# Designing a nanobody against a carrier domain-containing protein

The target is a carrier domain-containing protein from Pseudonocardiaceae.

Target sequence: MHQLTMADLAVLMRRVAGADEDAVELGTGNEDTGFDDLGYDSLALLETMRAVEREYGVRLPDDILAESTNPGELLALVNLSLARS

Starting nanobody, numbered sequentially: QVQLQESGGGLVQAGGSLRLSCAASERTSSIHAMGWFRQGPGKEREFAAAIIIKRDSTYYADSVKGRFTISRDNDKNTVYLQMNSLKPDDTAVYYCAALRLEPSEYGGDSGLEIYWGQGTQVTVSS

The two are predicted to dock like this:
Amino acid sequence: MHQLTMADLAVLMRRVAGADEDAVELGTGNEDTGFDDLGYDSLALLETMRAVEREYGVRLPDDILAESTNPGELLALVNLSLARS
Amino acid sequence: QVQLQESGGGLVQAGGSLRLSCAASERTSSIHAMGWFRQGPGKEREFAAAIIIKRDSTYYADSVKGRFTISRDNDKNTVYLQMNSLKPDDTAVYYCAALRLEPSEYGGDSGLEIYWGQGTQVTVSS
């Protein structure tokens, strides 16, 4: 029932990315920009994936790590996986 | 309301192929993502494959990767699951799902709407 929003993802990514302030903050208009182009490295994406899986009780496909995934794609997979009623 | 109609299920021998179809009552351009889930006997429903409509990005569970291919036909509002090299462990009810998201998630309560089909049985005999 609780869905992941872009705002929720921004909070998670900020928490995971730590003190690296060079990364572009997630927000309106950058959901189609790859995480790598926003300044998030693969470790940040992996840690975000783990946090989402834990907090939302979902299992995400490993493919999401292997490509230039963008925030919109992550949101879609999480919310589709949450569709349990 | 999005209504989903699955078809293409049936009985097939191990090593065989089936193609599942899922027709949506709305244009797929208004749908953000579509996917297939499956539930085998005595198991929980599990993810199999998904396609993100805007970019046609595809994602697969490890158990089906390399054997299953998800695709879509914009003109027919239909998503397909091509299933090759089928194994008895692939026996399940396959459910199509569709996700609609409002364009602005930051604009308040976006209407996350998840729609499910009624399922189609796939049985793979040894």

All structures and binding changes described here are computational predictions, not measurements.

## A33N

The starting design is the first baseline, and its Ala33, in CDR1, only grazes the target's Ala76. With asparagine here, predicted binding is weaker, and the model finds no reliable pose. A larger, polar side chain may fit poorly beside this nonpolar part of the target. Ala33 stays.

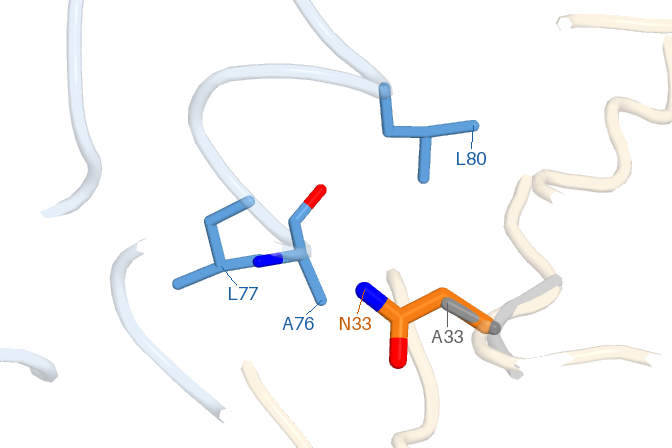
A33N overlaid on the earlier pose, with the old side chain gray, the new one orange, and target residues Ala76, Leu77 and Leu80 blue. Dashes in these pictures mark polar contacts in a single prediction; the discussion ignores those that don't recur across predictions.

## T58K

Thr58, in the binder's CDR2, makes marginal contact with the target's Asp63. Replacing it with lysine leaves predicted binding essentially unchanged. Lysine could in principle pair with aspartate, but it finds no lasting partner, although the binder's Trp116 gains packing against target Arg84. The replacement is not kept.

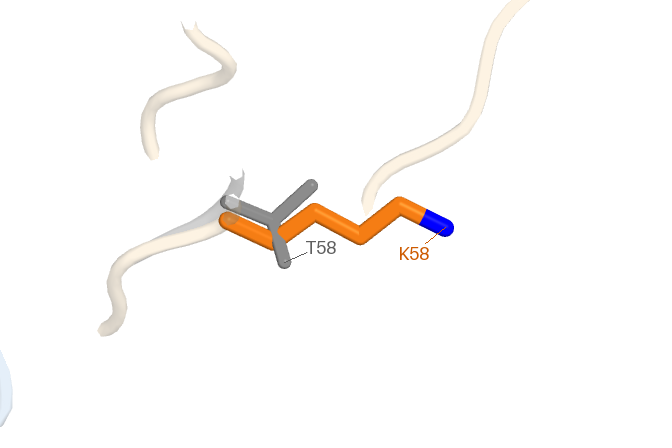
T58K, with no target residue near enough to show.

## A33F and I52K

This variant changes both Ala33, at the edge of target Ala76, and CDR2's Ile52, which packs against target Glu73. Predicted binding is weaker, and the complex cannot be placed with confidence. Phenylalanine may crowd the interface, or lysine may lose isoleucine's packing despite having a charge that complements Glu73. Their effects cannot be separated, and both are dropped.

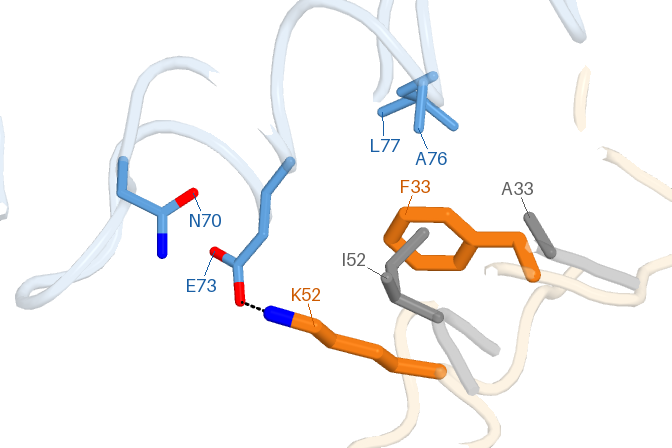
A33F and I52K near target residues Asn70, Glu73, Ala76 and Leu77.

## M34V

Met34, in CDR1, has only a faint contact with target Leu80. Valine makes predicted binding stronger, and this variant becomes the baseline. The contact remains just as faint, so it does not explain the gain. This position usually faces a nanobody's core, where valine might alter how the loop is supported.

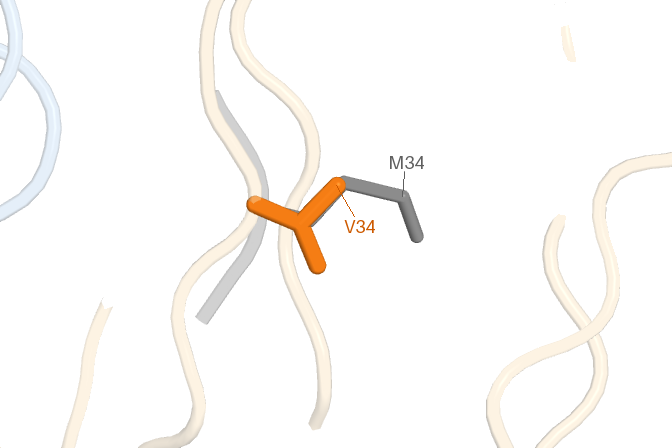
M34V, with no target residue within drawing range.

## A97L

Ala97, at the base of CDR3, brushes target Leu80. The leucine variant has weaker predicted binding and is set aside.

Leu97 does pack against target Leu80 and Ala83, and binder His32 reaches target Ala76. However, the binder's Phe37, Ile52 and Leu99 lose their packing on target Ser81, Glu73 and Ala76, respectively. The extra bulk probably gains local contact at the expense of the surrounding fit.

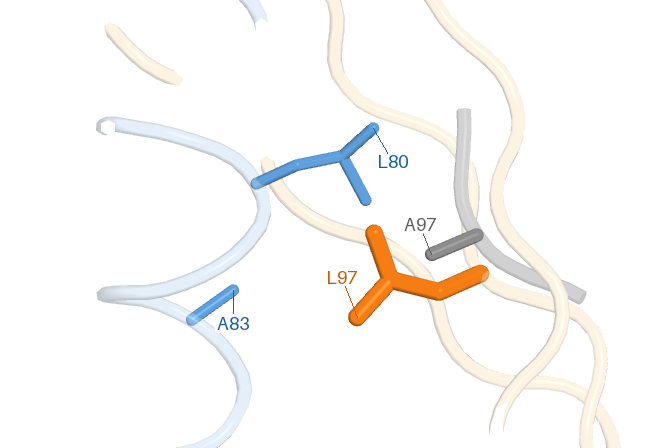
A97L beside target residues Leu80 and Ala83.

## G35D

The binder's Gly35, in CDR1, lies just within reach of target Leu80. With aspartate, predicted binding is much weaker, and no dependable pose emerges. Glycine has no side chain, so the likely problem is added bulk in a tight space, perhaps worsened by burying a charge against leucine. The baseline keeps Gly35.

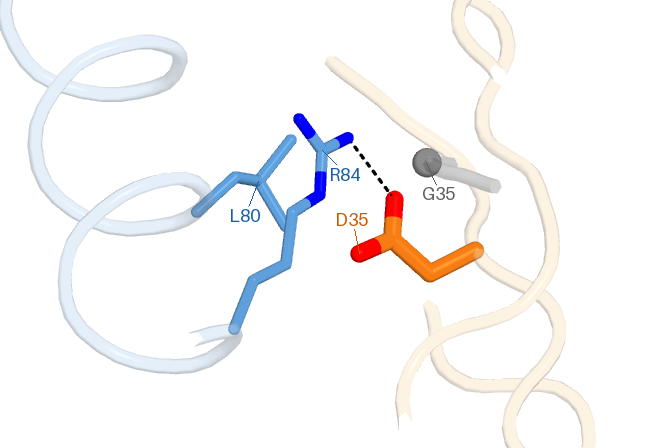
G35D with target residues Leu80 and Arg84.

## S57T and I114T

Ser57 in CDR2 hydrogen-bonds to target Glu73, while Ile114 in CDR3 rests against target Ala83. When both become threonine, predicted binding is stronger, and the pair enters the baseline.

Thr57 keeps the hydrogen bond and also packs against Glu73, while Thr114 still touches Ala83. Elsewhere, binder Ala33 gains packing on target Leu80, and binder Leu112 loses it on target Asn79. Adding a methyl group while keeping the hydroxyl is a plausible benefit at position 57, but neither replacement is tested alone.

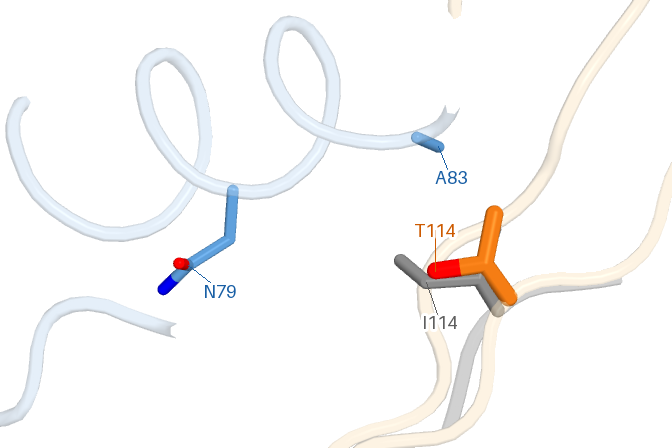
I114T next to target residues Asn79 and Ala83.

## K54E

Lys54, in CDR2, packs against the target's Asp32 and forms a salt bridge with it. Glutamate leaves predicted binding far weaker, so the lysine is retained. Glu54 has no stable contact with the target. Reversing the charge removes the salt bridge and probably substitutes repulsion between acidic side chains.

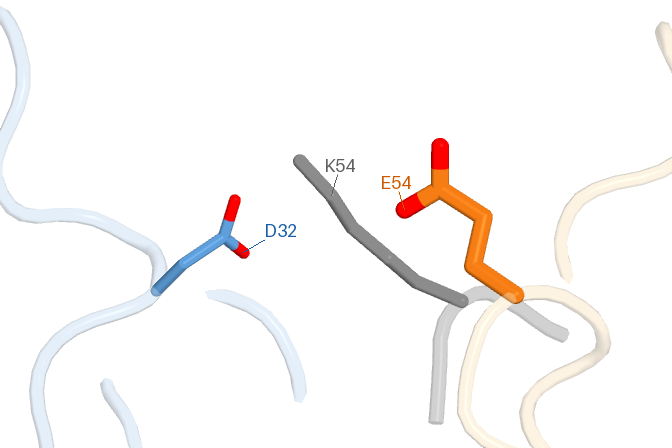
K54E and the target's Asp32.

## T28I

The binder's Thr28, in CDR1, has no consistent target contact. Predicted binding is weaker with isoleucine, which is not adopted. Ile28 makes no lasting contact either, but binder Lys54 stops packing against target Asp32. The effect appears indirect, possibly through a change in loop shape.

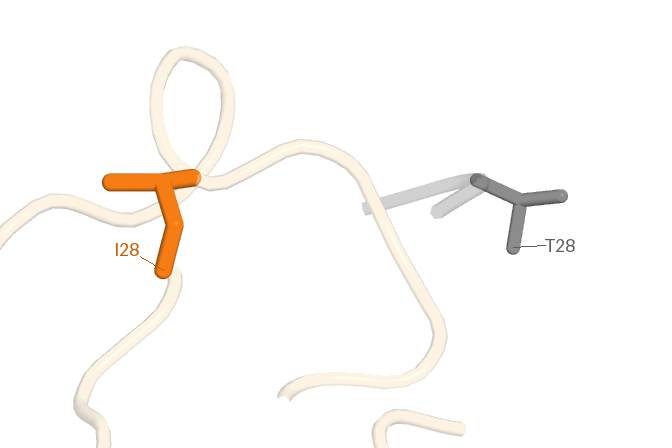
T28I, with the earlier binder overlaid on the new pose and no target residue close enough to draw.

## Y106S

Tyr106, in CDR3, just reaches the target's Thr28. Shortening it to serine makes little difference to predicted binding. Ser106 has no regular partner, while binder Leu112 regains packing on target Asn79. The aromatic ring seems to contribute little, but removing it offers no clear benefit, so Tyr106 remains.

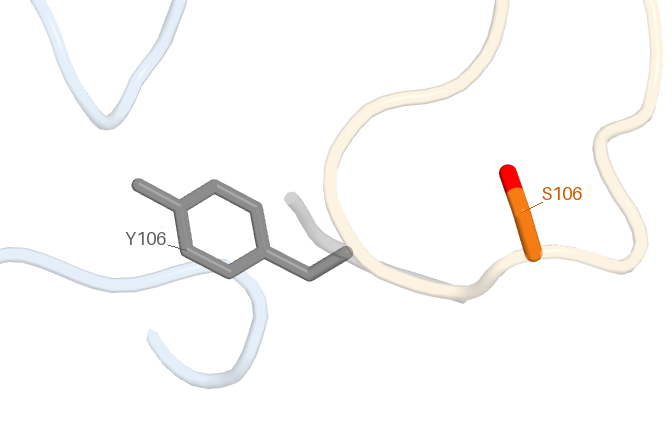
Y106S, with the earlier binder placed on the new pose and no target residue nearby.

## H32L

The binder's His32, in CDR1, makes no persistent contact with the target. Leucine gives stronger predicted binding and is carried forward. Leu32 also lacks a steady partner, but binder Leu112 recovers its packing on target Asn79. That contact also returned with Y106S without a benefit, so it is an incomplete explanation. Leucine may instead help CDR1 settle into a suitable shape.

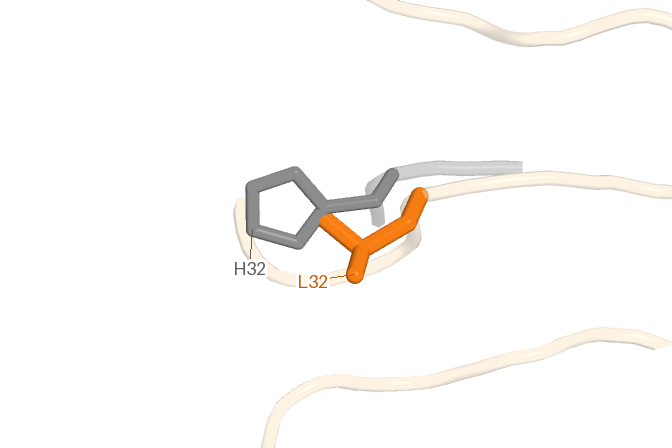
H32L, with no target residue close enough to appear.

## T28I

The same isoleucine replacement is now made on the Leu32 baseline, where binder Thr28 still has no steady target contact. Once again predicted binding is weaker, and threonine stays.

Ile28 does not engage the target, yet the binder loses Ile52's packing on target Ala76, Arg55's hydrogen bond to the backbone of target Ser68, and Trp116's packing on target Arg84. A setback on both baselines suggests that threonine helps organize the binder, though the contacts do not reveal how.

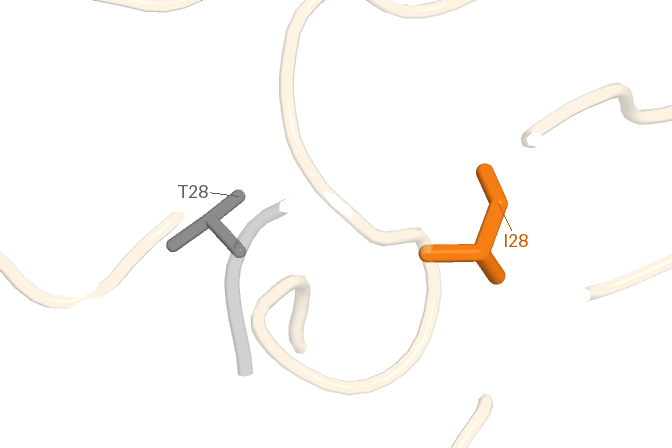
T28I, with the preceding binder superimposed on the new pose and no target residue in range.

## L99E

Leu99, in CDR3, packs against target Ala76 and Asn79. With glutamate in its place, predicted binding is much weaker, and the variant is discarded.

The pose shifts, leaving Glu99 against target Ala76 and Leu80. Binder Leu32, Phe37 and Leu112 gain contact with target Gly72, Arg84 and Leu75, respectively, while binder Phe37, Phe47 and Ile52 lose it with target Ser81, Leu77 and Ala76. A carboxylate is costly to bury on a largely nonpolar surface, which may drive the rearrangement.

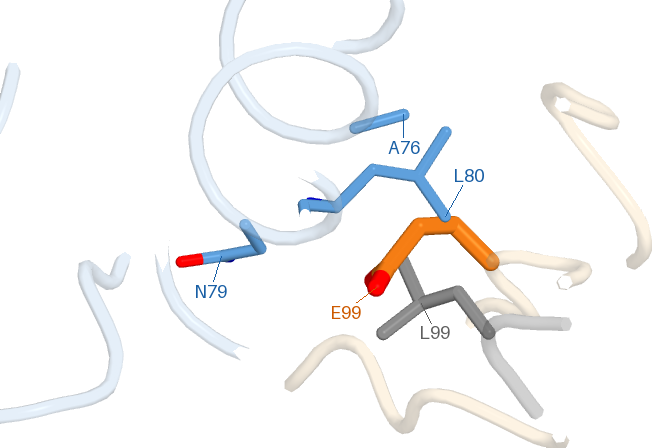
L99E among target residues Ala76, Asn79 and Leu80.

## L99W

This variant puts tryptophan in place of the same Leu99, which sits against target Ala76 and Asn79. Predicted binding is again far weaker, this time without a trustworthy pose. Tryptophan is hydrophobic, but its rigid rings are probably too large. Together with L99E, this suggests that the site needs both nonpolar character and moderate size. Leucine is retained.

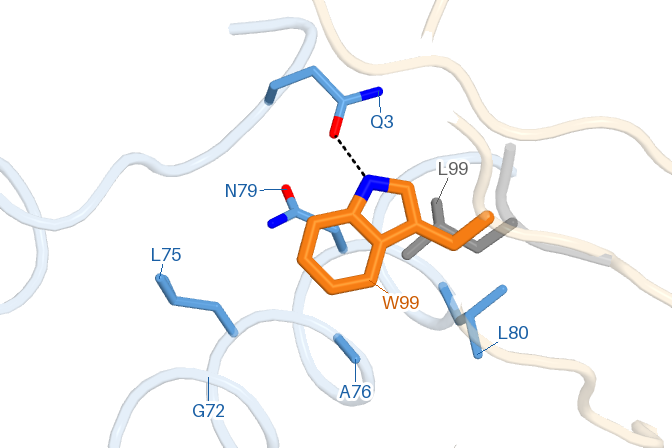
L99W with target residues Gln3, Gly72, Leu75, Ala76, Asn79 and Leu80.

## I31F

Ile31, in the binder's CDR1, has no sustained contact with the target. The phenylalanine variant shows stronger predicted binding and becomes the baseline. Phe31 has no such contact either, so the interface offers no direct explanation. Improved packing within the nanobody is one possibility.

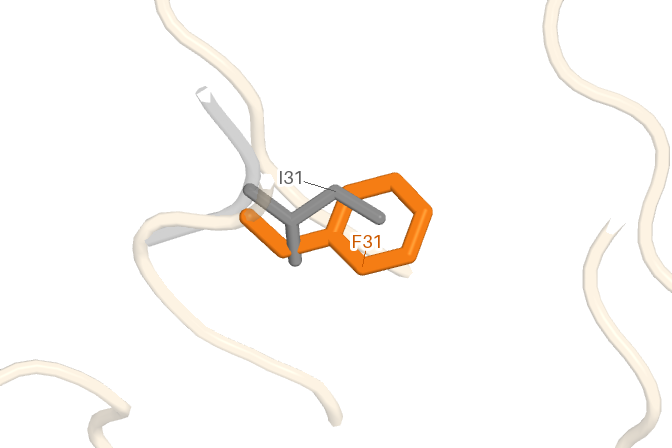
I31F, with no target residue near enough to include.

## A50L

Ala50, in CDR2, lightly touches target Leu77 and Leu80. Enlarging it to leucine makes predicted binding much weaker, and the model cannot settle on a confident pose. Although leucine suits these neighbors chemically, there is probably too little room for it. Ala50 stays.

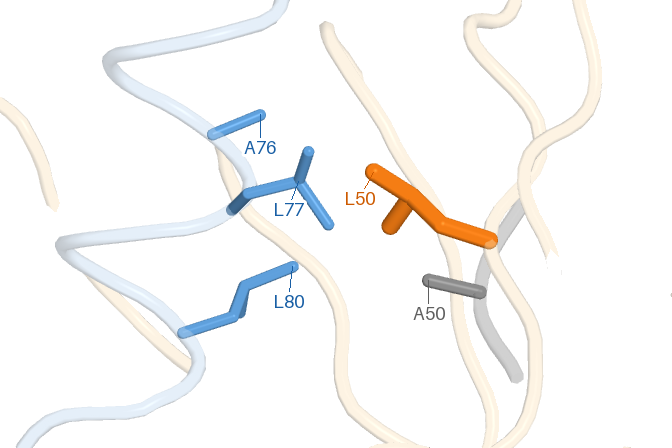
A50L beside target residues Ala76, Leu77 and Leu80.

## G35I

Here binder Gly35, which skims target Leu80, becomes isoleucine. Predicted binding is far weaker, and the baseline is unchanged. The binder adopts a different pose, with Ile35 still only skimming Leu80. Since charged and nonpolar replacements both fare badly, limited space or a need for glycine's backbone flexibility is a likelier explanation than charge alone.

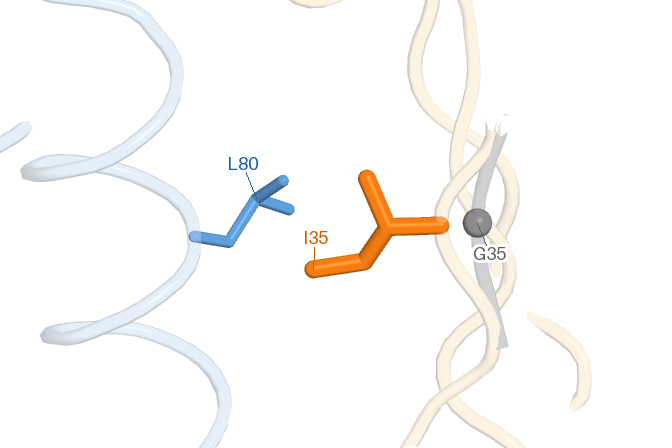
G35I near target Leu80, with the earlier binder overlaid on the new pose.

## The final design

The best design carries I31F, H32L, M34V, S57T and I114T. Its predicted binding is far stronger than that of the starting nanobody, and its interface is modelled with confidence.

Final sequence: QVQLQESGGGLVQAGGSLRLSCAASERTSSFLAVGWFRQGPGKEREFAAAIIIKRDTTYYADSVKGRFTISRDNDKNTVYLQMNSLKPDDTAVYYCAALRLEPSEYGGDSGLETYWGQGTQVTVSS

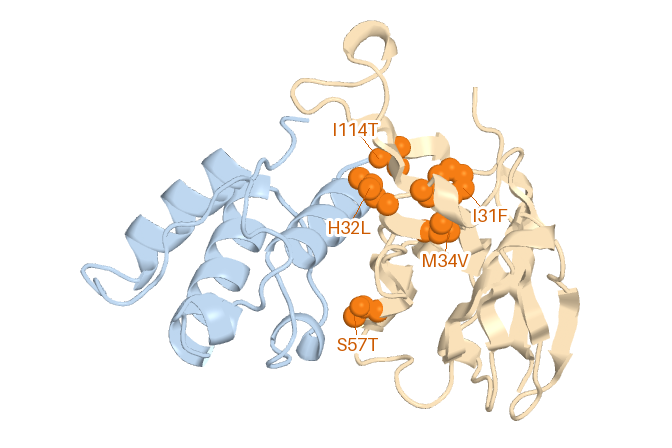
The whole final complex, with the target pale blue, the binder pale orange and the side chains that differ from the start shown as orange spheres.

## What this target wants from a binder

The predictions favor a close, mostly nonpolar fit against the target helix bearing Ala76, Leu77, Asn79, Leu80 and Ser81. The binder covers it with framework aromatics Phe37 and Phe47 and the medium-sized aliphatic residues Ile52, Leu99 and Leu112. At position 99, leucine is preferred to an acidic or much larger side chain.

The target's acidic residues are met by positive charges and hydroxyl groups. Binder Lys54 pairs with target Asp32, the charge pairing best supported by a replacement. Target Glu73 takes a salt bridge from binder Arg55 and hydrogen bonds from Thr57 and Tyr59, while target Asp63 engages binder Lys65 and the Tyr60 backbone. At the margins, binder Ser110 and Leu112 hydrogen-bond to target Gln3, and Trp116 packs on target Arg84. The Asp62 residues of the two chains remain close, a possible repulsion that no variant tests.

The models also favor keeping the binder small where it barely meets the helix: glycine at 35 and alanine at 33, 50 and 97. Light contact there does not appear to mean spare room. In CDR1, they prefer Thr28, Phe31, Leu32 and Val34, which seem to act indirectly. The changes to avoid are added bulk at those small positions, isoleucine at 28, and negative charge facing the target's nonpolar helix surface or its Asp32.